Redesigning a minibinder against a GNAT acetyltransferase

The target is a GNAT-family acetyltransferase from Eubacteriales, possibly a single domain of the protein, and the binder is a 72-residue helical minibinder. No binding has been measured; the structures and outcomes described here are all computed predictions.

Target sequence: MLNHKGTQVIMTKRLLLREIRESDYKDIYAYARKTEVAKYVSWNAHKSLNDSKEVCKMWVKQYETGDKYHWAIIFGGKMIGSIEVVKLIGETAYLGWTLDSAYWNHGIMTEAAIAVRDFLFNEIGVNALYACYITENIGSGRVMQKIGMNPCTAEAYYIPLGIENLKTEWDGLPFAFYTLKNLK

Starting binder: MDDDEEEERARRRLEEAIEFVVDSQEDYEEALRIAETSADPADDLKDFLQRRGYGAFLPVLAALRAFRRVRR

Predicted complex (target, then binder):
């Protein structure tokens, strides 16, 4: 049973987490154009400001439903990445995130992910988190571990999604899967 | 296994993955068209889904890879 509040503002030690605004598209382009940022994610590096502008418009529209969870990560007044619930099924949330490579290895995504985890567990009533990443992306795996997630099987990851046919064909793919249950 | 049966199974998996990502019949049909007809379906599908504001969902890419292996 979820208490939907939408993408609420969250303040951390260094970060402001807020809704993405249309005016963020230039900051988004600054990191989304970088091939190393896009290397391990399911989207292509942006080729123009217009790519970022169009995606940004679509993200802003998605907030109208009140049940979308997609934060801009603001550091020093600049959007440097994002963290989102890419799919929400029942009380289970699937996480995804992106951070400008200039800010890797400073604990920033871990700081953001902890805050989002706590918000989803304590304020929204999410009871389980899942995430996956391409295994060469060691940084994403470390973030998942640092926020308390544990490795899980592909099968466990796919069961809440109802994708039984896919789970028998994931052997040999470079994905790893993590989960965390809300013990409250 | 019959090649047609294997391709049909891989297609069903791709269709299921796309259905869980997209929010409309129009986007579903376009995503599937891209997967079947594009010269570079992985790149084109990633661009399409992101442009429509869908979250990054790696299982679609895995299903596409499986579908492409059957059809090569």
């Amino acid at each position: 049973m979820l208490n939907h509040k939408g993408t609420q503002v969250i303040m951390t030690k260094r970060l402001l987490l807020r809704e993405i605004r249309e005016s963020d598209y230039k900051d988004i382009y600054a990191y989304a154009r970088k091939t190393e940022v896009a290397k391990y994610v399911s989207w292509n590096a942006h080729k123009s400001l217009n790519d970022s502008k169009e995606v940004c418009k679509m993200w802003v529209k998605q907030y109208e439903t009140g049940d979308k969870y997609h934060w801009a990560i603001i550091f020093g007044g600049k959007m440097i990445g994002s963290i989102e619930v890419v799919k929400l099924i029942g009380e289970t949330a699937y996480l995804g995130w992106t951070l400008d490579s200039a800010y890797w290895n400073h604990g920033i995504m871990t700081e953001a992910a902890i805050a989002v985890r706590d918000f989803l567990f304590n304020e929204i009533g999410v009871n389980a988190l899942y995430a996956c990443y391409i295994t060469e992306n060691i940084g994403s795996g470390r973030v998942m571990q640092k926020i308390g997630m544990n490795p899980c099987t592909a099968e466990a990851y796919y069961i809440p999604l109802g994708i039984e046919n896919l789970k028998t064909e994931w052997d040999g793919l470079p994905f790893a899967f993590y989960t965390l249950k809300n013990l409250k | 296994m019959d090649d047609d049966e294997e391709e049909e199974r891989a297609r069903r998996r791709l269709e299921e993955a796309i259905e869980f990502v997209v929010d409309s019949q129009e986007d579903y049909e376009e995503a599937l068209r891209i997967a079947e007809t594009s010269a570079d379906p992985a790149d084109d599908l990633k661009d399409f889904l992101q442009r429509r504001g869908y979250g990054a969902f790696l299982p679609v890419l895995a299903a596409l890879r499986a579908f492409r292996r059957v059809r090569r």

On one side of the target's site are the loop around Ser42, Trp43 and Asn44 and the helix bearing Val55 and Trp59. Strands contribute Glu84, Val86, Lys87 and Phe175, while the other side is formed by a helix with Tyr157, Tyr158 and Leu161 and a long loop from Gly162 to Gly172. The binder presents helices 1, 3 and 4 and the loop joining the last two. Each round modifies the working design, meaning the best so far, and is compared with it.

Round 1. Glu19→Asn replaces an acidic residue in binder helix 1 that has no steady contact with the target. Carrying it, the binder is predicted to bind about as well as the starting design. The asparagine finds no steady partner either, so there seems to be little at stake, and the replacement is not kept.

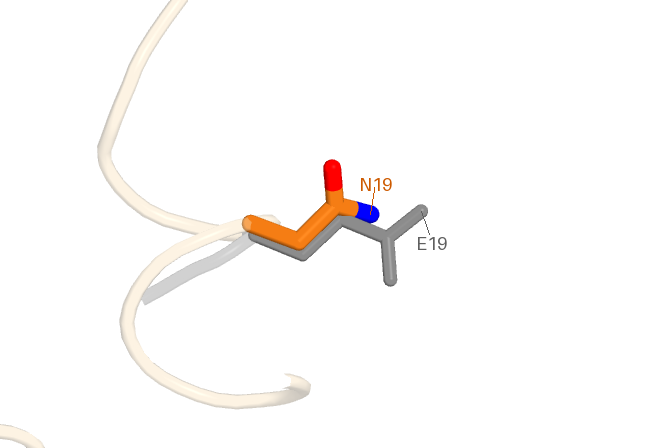
Glu19→Asn, with no target residue near enough to draw; in the close-ups, the old side chain is gray, the new one orange and target residues blue. Only one of the repeated predictions is pictured each time, with dashes for its possible hydrogen bonds; some don't hold up in repeat predictions, and the text doesn't count them.

Round 2. Consider Asp43→Asn in binder helix 3, where the aspartate's backbone hydrogen-bonds to target Asn44. Predicted affinity is essentially neither raised nor lowered. The backbone bond survives and the new amide adds its own bond to Asn44, but such a bond may be worth little if it merely replaces one to water. Asp43 stays.

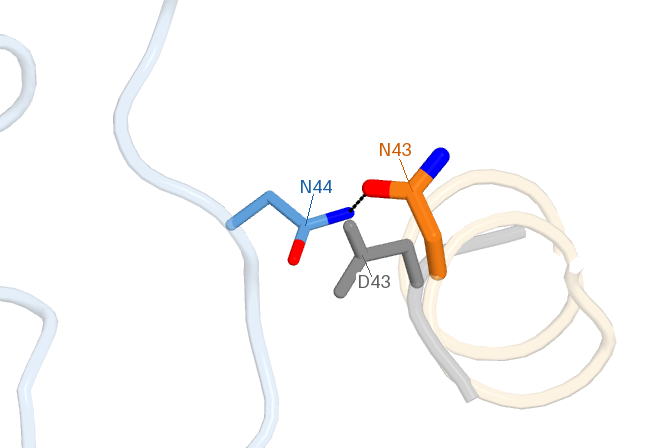
Asp43→Asn beside target Asn44.

Round 3. Arg13→Asn shortens a helix 1 side chain that lies against target Asn165 and Leu166 and hydrogen-bonds to the backbone of Asn165. Predicted affinity goes up, and this becomes the working design. Asn13 rests on target Ile163 and bonds to the backbone of Glu164. Elsewhere, binder Arg9 takes up contact with Asn165 and binder Asp23 forms a salt bridge with target Lys87, although binder Phe20 leaves Ile163. A short amide probably suits this loop, as it can meet the main chain with less loss of freedom than a long arginine.

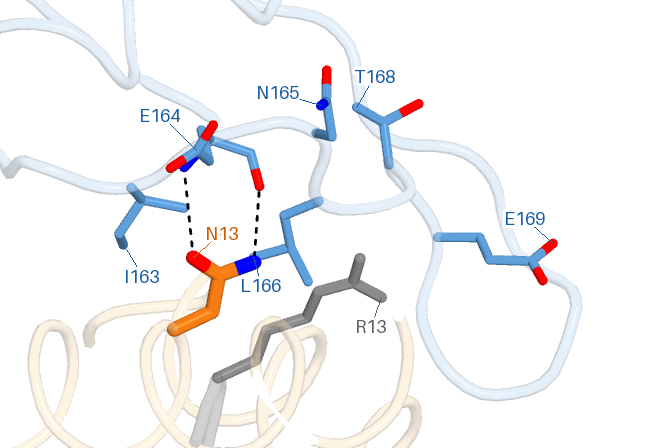
Arg13→Asn with the target loop, including Ile163, Glu164, Asn165 and Leu166.

Round 4. Gly55→Gln adds a side chain in the loop between binder helices 3 and 4, where the glycine only grazes target Glu84 and Val86. Judged against the working design, the variant's predicted hold is looser. The model cannot place this binder with confidence, so there are no reliable contacts to explain the result. Gly55 is retained.

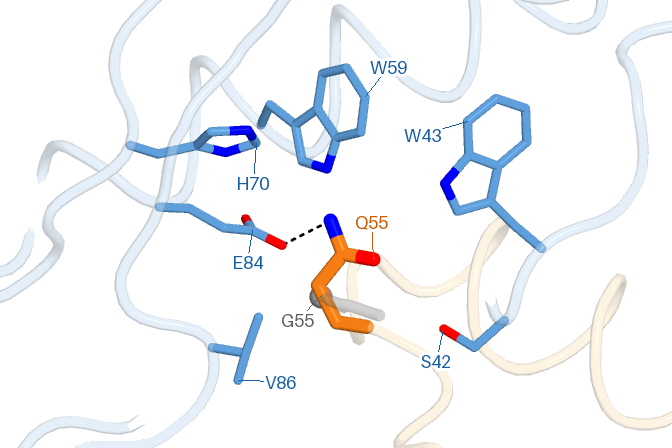
Gly55→Gln with target Ser42, Trp43, Trp59, His70, Glu84 and Val86.

Round 5. Glu19→Asn is now made alongside Asn13, the glutamate still lacking a steady target contact. The predicted effect on binding is favorable, and the replacement is carried forward. Asn19 itself has no steady contact, and the differences lie elsewhere. Binder Gln50 settles against target His46 and binder Phe57 against Tyr157, while binder Arg9 and Arg65 lose touch with Asn165 and Asp171, and binder Arg69 comes near the like-charged Lys167. These mixed shifts do not clearly explain the gain; given round 1, it seems to depend on the surrounding sequence.

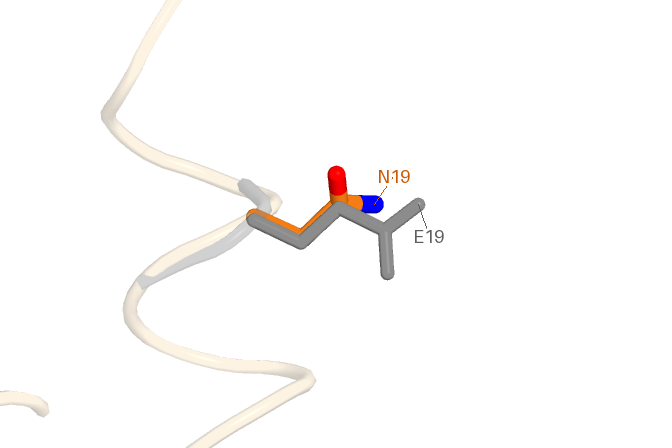
Glu19→Asn, with no target residue close enough to be shown.

Round 6. Gly55→Gln is tried with both asparagines in place, the glycine again just brushing target Glu84 and Val86. With this replacement, the binder is predicted to bind worse than the working design, and it is dropped. Gln55 lies against those same residues without hydrogen-bonding to them. Binder Lys46 gains a bond to target Asn44, but binder Arg9 loses a salt bridge to Glu164, and the contacts of Gln50 with target His46 and Phe57 with target Tyr157 disappear. In this setting the amide seems to take up room without finding a polar partner.

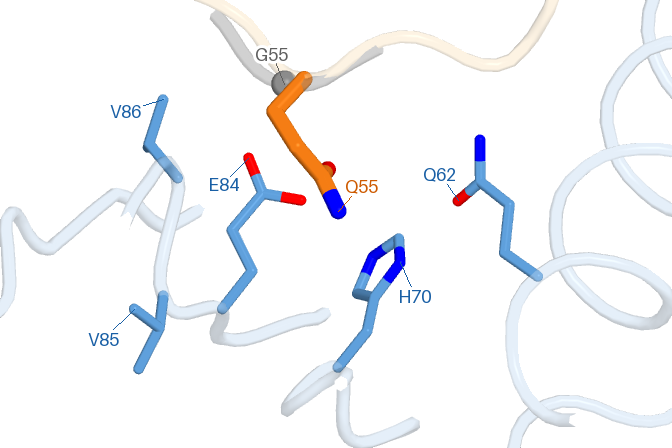
Gly55→Gln near target Gln62, His70, Glu84, Val85 and Val86.

Round 7. Take Arg51→Gln in binder helix 3. The arginine paired with target Asp51 in the starting design, but now only skims target Val55 and Met58. Predicted affinity is lowered, so Arg51 stays. The glutamine is just as marginal, and the distant salt bridge from binder Arg9 to target Glu164 is lost. Local contacts explain little, though a positive charge may help near the target's acidic Asp51 and Glu54 even without a steady pairing.

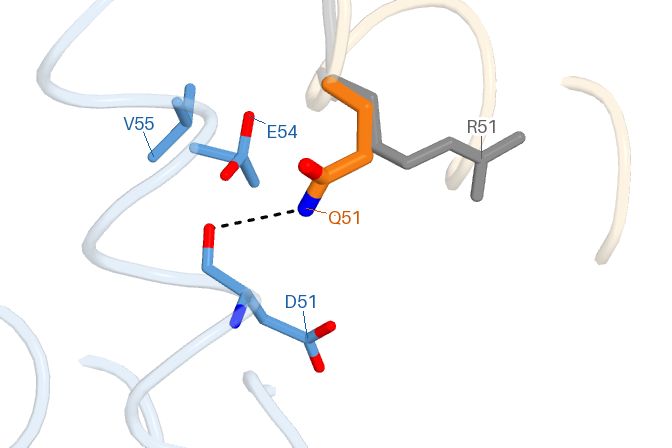
Arg51→Gln opposite target Asp51, Glu54 and Val55.

Round 8. Ala62→Leu enlarges a residue in binder helix 4 whose methyl group sits against target Leu166 and Phe175. Predicted affinity falls sharply, and the alanine is kept. Leu62 still touches Phe175 but trades Leu166 for Leu173. Some contacts appear elsewhere, while binder Phe20 loses target Tyr94 and binder Lys46 loses Ser42 and Trp43. Changes so far afield suggest that the leucine does not fit and shifts the whole binder.

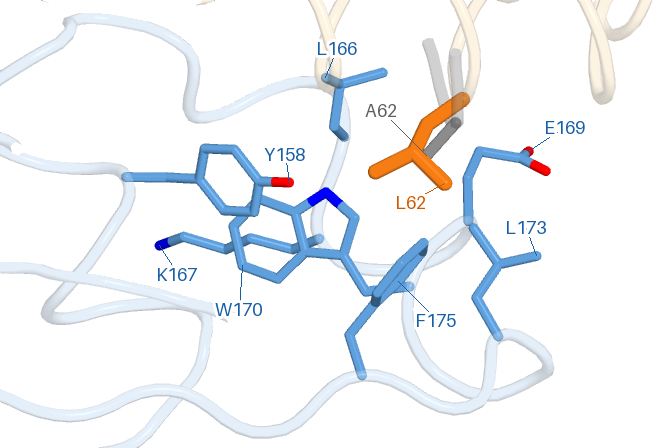
Ala62→Leu among target Leu166, Trp170, Leu173 and Phe175.

Round 9. Pro59→Ile alters a residue early in binder helix 4 that leans on target Tyr158. The variant's modelled hold is firmer, and it becomes the working design. Ile59 reaches Tyr157 and Phe175 as well as Tyr158. Binder Gln50 gains a hydrogen bond to the backbone of target Asn44, while binder Asp43 lets go of that residue and binder Arg9 exchanges its Glu164 salt bridge for contact with Asn165. The likely benefit is that a medium-sized aliphatic side chain fills this aromatic pocket more fully than proline does.

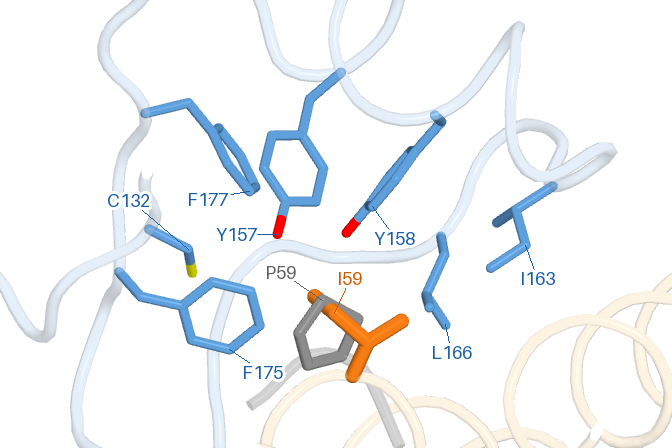
Pro59→Ile with target Tyr157, Tyr158, Ile163, Leu166 and Phe175.

Round 10. Ala56→Asn puts an amide in the binder loop where alanine touches target Val86. The predicted effect on binding is about neutral, and the working design stands. Asn56 keeps the Val86 contact without making a hydrogen bond. Binder Leu58 moves from target Phe175 to Ser42, which binder Leu61 leaves. The larger side chain appears to be tolerated without contributing much here.

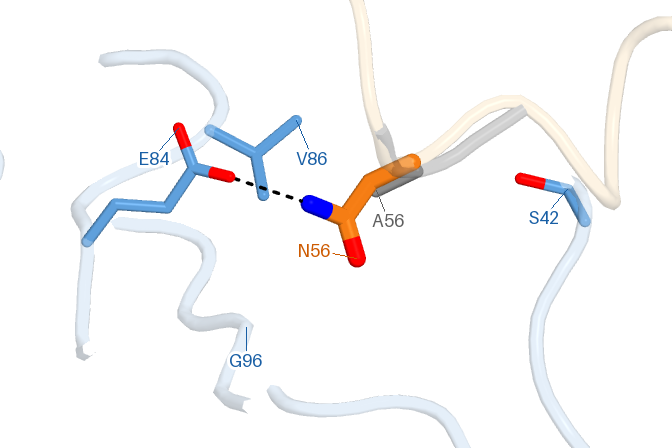
Ala56→Asn near target Ser42, Glu84, Val86 and Gly96.

Round 11. Phe20→Thr/Asp23→Gln/Ile59→Trp are made together. Binder Phe20 lies against target Lys87, Ile89, Tyr94 and Leu161, with a backbone bond to Lys87; Asp23 forms a salt bridge to that lysine; and Ile59 contacts Tyr157, Tyr158 and Phe175. Carrying all three, the binder is predicted to bind far worse, and none is kept. Thr20 retains the backbone bond and touches Leu161 and Ile163, but gives up Ile89 and Tyr94. Gln23 has no steady partner, and Trp59 swaps Phe175 for Leu161. Binder Arg9, Arg12 and Asn13 also lose contacts with the long target loop. Lost aromatic packing, the missing charge pair and an oversized residue at 59 could each contribute, but their shares cannot be separated.

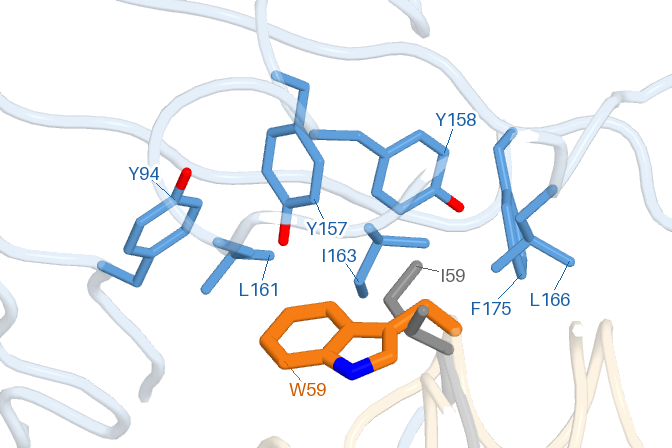
Ile59→Trp with target Tyr94, Tyr157, Tyr158, Leu161 and Phe175.

Round 12. Consider Asn13→Leu/Lys46→Arg/Gly55→Ser. Binder Asn13 rests on target Ile163 and bonds to the Glu164 backbone, Lys46 hydrogen-bonds to Asn44, and the Gly55 backbone now bonds to Ser42. Predicted affinity is greatly lowered, and the set is discarded. Leu13 scarcely reaches the target loop, Arg46 touches Ser42 and Asn44 without the hydrogen bond, and Ser55 bonds to Glu84 instead of Ser42. Binder Arg9 and Arg12 lose target Glu164, and binder Glu16 loses Gly162. Helix 1 may be slipping because a leucine side chain cannot hydrogen-bond, although the other replacements could also be responsible.

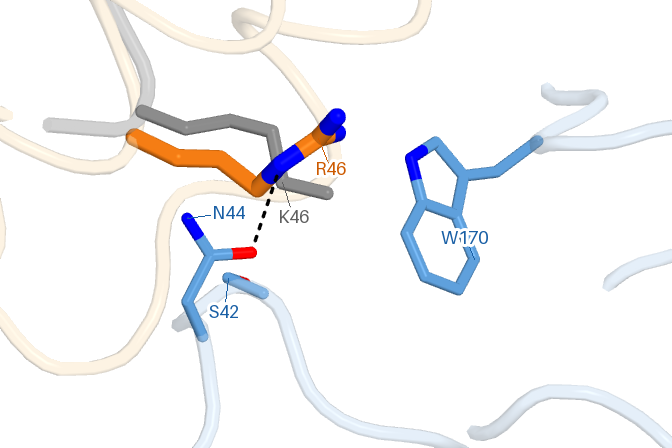
Lys46→Arg beside target Ser42, Asn44 and Trp170.

Round 13. Ala62→Val places a branched side chain where the binder's alanine meets target Leu166 and Phe175. Predicted affinity goes down steeply, and Ala62 remains. Val62 keeps both contacts and adds Lys167 and Trp170. However, binder Ile59 shifts from Tyr157 toward Ile163 and Leu166, while binder Asn13 and Glu16 come away from Ile163 and Gly162. Together with the leucine result, this suggests room for little more than a methyl group. Touching more residues need not mean fitting better.

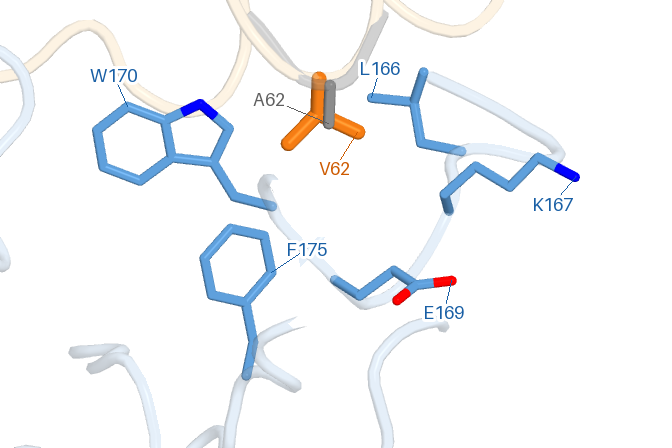
Ala62→Val among target Leu166, Lys167, Glu169, Trp170 and Phe175.

Round 14. Glu16→Asn/Gly55→Gln/Ala56→Asn combines a helix 1 replacement with two in the loop. Binder Glu16 touches target Gly162, the Gly55 backbone bonds to Ser42, and Ala56 touches Val86. Against the working design, the variant's predicted hold is firmer, and all three are carried forward. The old contacts persist. Asn16 adds a hydrogen bond to the Gly162 backbone, Gln55 lies against target Trp43 and Trp59, and both Gln55 and Asn56 hydrogen-bond to Glu84. Neither loop amide made that bond in the earlier confident models, so they may now be better positioned, by each other or by Ile59. Asn16 is untested alone, and no single replacement can take the credit.

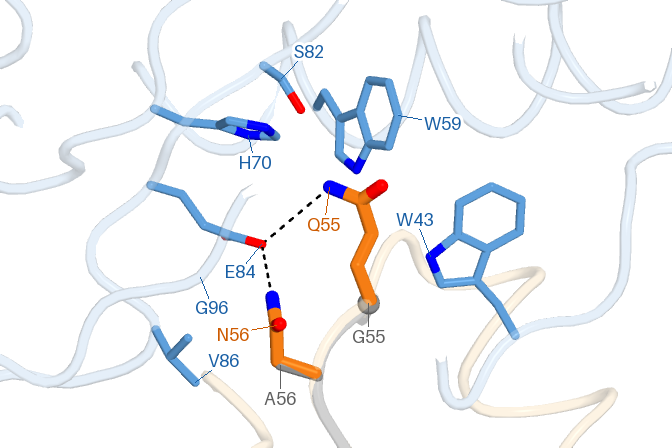
Gly55→Gln/Ala56→Asn with target Trp43, Trp59, His70, Glu84 and Val86.

Round 15. Gln50→Ser shortens a helix 3 residue that lies against target Trp43 and Asn44 and bonds to the Asn44 backbone. The predicted effect on binding is roughly neutral, and Gln50 is retained. Ser50 preserves the Trp43 contact and the hydrogen bond, which may be why so little changes. Elsewhere, binder Asp23 switches from target Lys87 to Gln62, binder Lys46 loses its bond to Asn44, and binder Leu58 moves from Trp170 to Ser42.

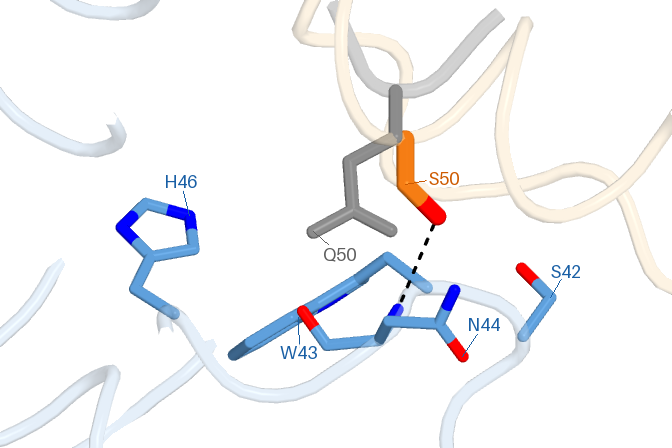
Gln50→Ser beside target Ser42, Trp43, Asn44 and His46.

The best design is the one from round 14, carrying Arg13→Asn/Glu16→Asn/Glu19→Asn/Gly55→Gln/Ala56→Asn/Pro59→Ile. It is predicted to bind far better than the starting design, and its interface is modelled with confidence.

Final binder: MDDDEEEERARRNLENAINFVVDSQEDYEEALRIAETSADPADDLKDFLQRRGYQNFLIVLAALRAFRRVRR

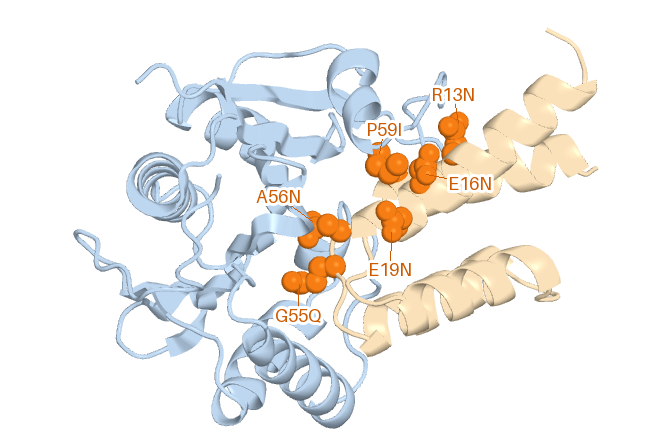
The final complex, with the target in pale blue, the binder in pale orange and side chains that differ from the start as orange spheres.

Along binder helix 1, the predictions favor short amides at 13 and 16 that bond to the backbone of the target's Gly162–Glu164 stretch, with Arg12 pairing with Glu164. They also favor Asn19, for unclear reasons. Binder Phe20 covers the patch around target Ile89, Tyr94 and Leu161, and Asp23 pairs with Lys87, although these two were only changed within a larger set.

In helix 3, binder position 50 accepts glutamine or serine bonding to the target's Asn44 backbone, and arginine is preferred to glutamine at 51. In the following loop, amides at 55 and 56 reach target Glu84, but are favored only in combination, with Asn16 also present.

In helix 4, the predictions favor a close hydrophobic fit around target Phe175, with binder Leu58 alongside, a medium aliphatic residue such as isoleucine at 59, and alanine at 62. Above all they argue against extra bulk at 62, and also against introducing glutamine at 55 by itself and against combinations that strip helix 1 of its aromatic or hydrogen-bonding contacts.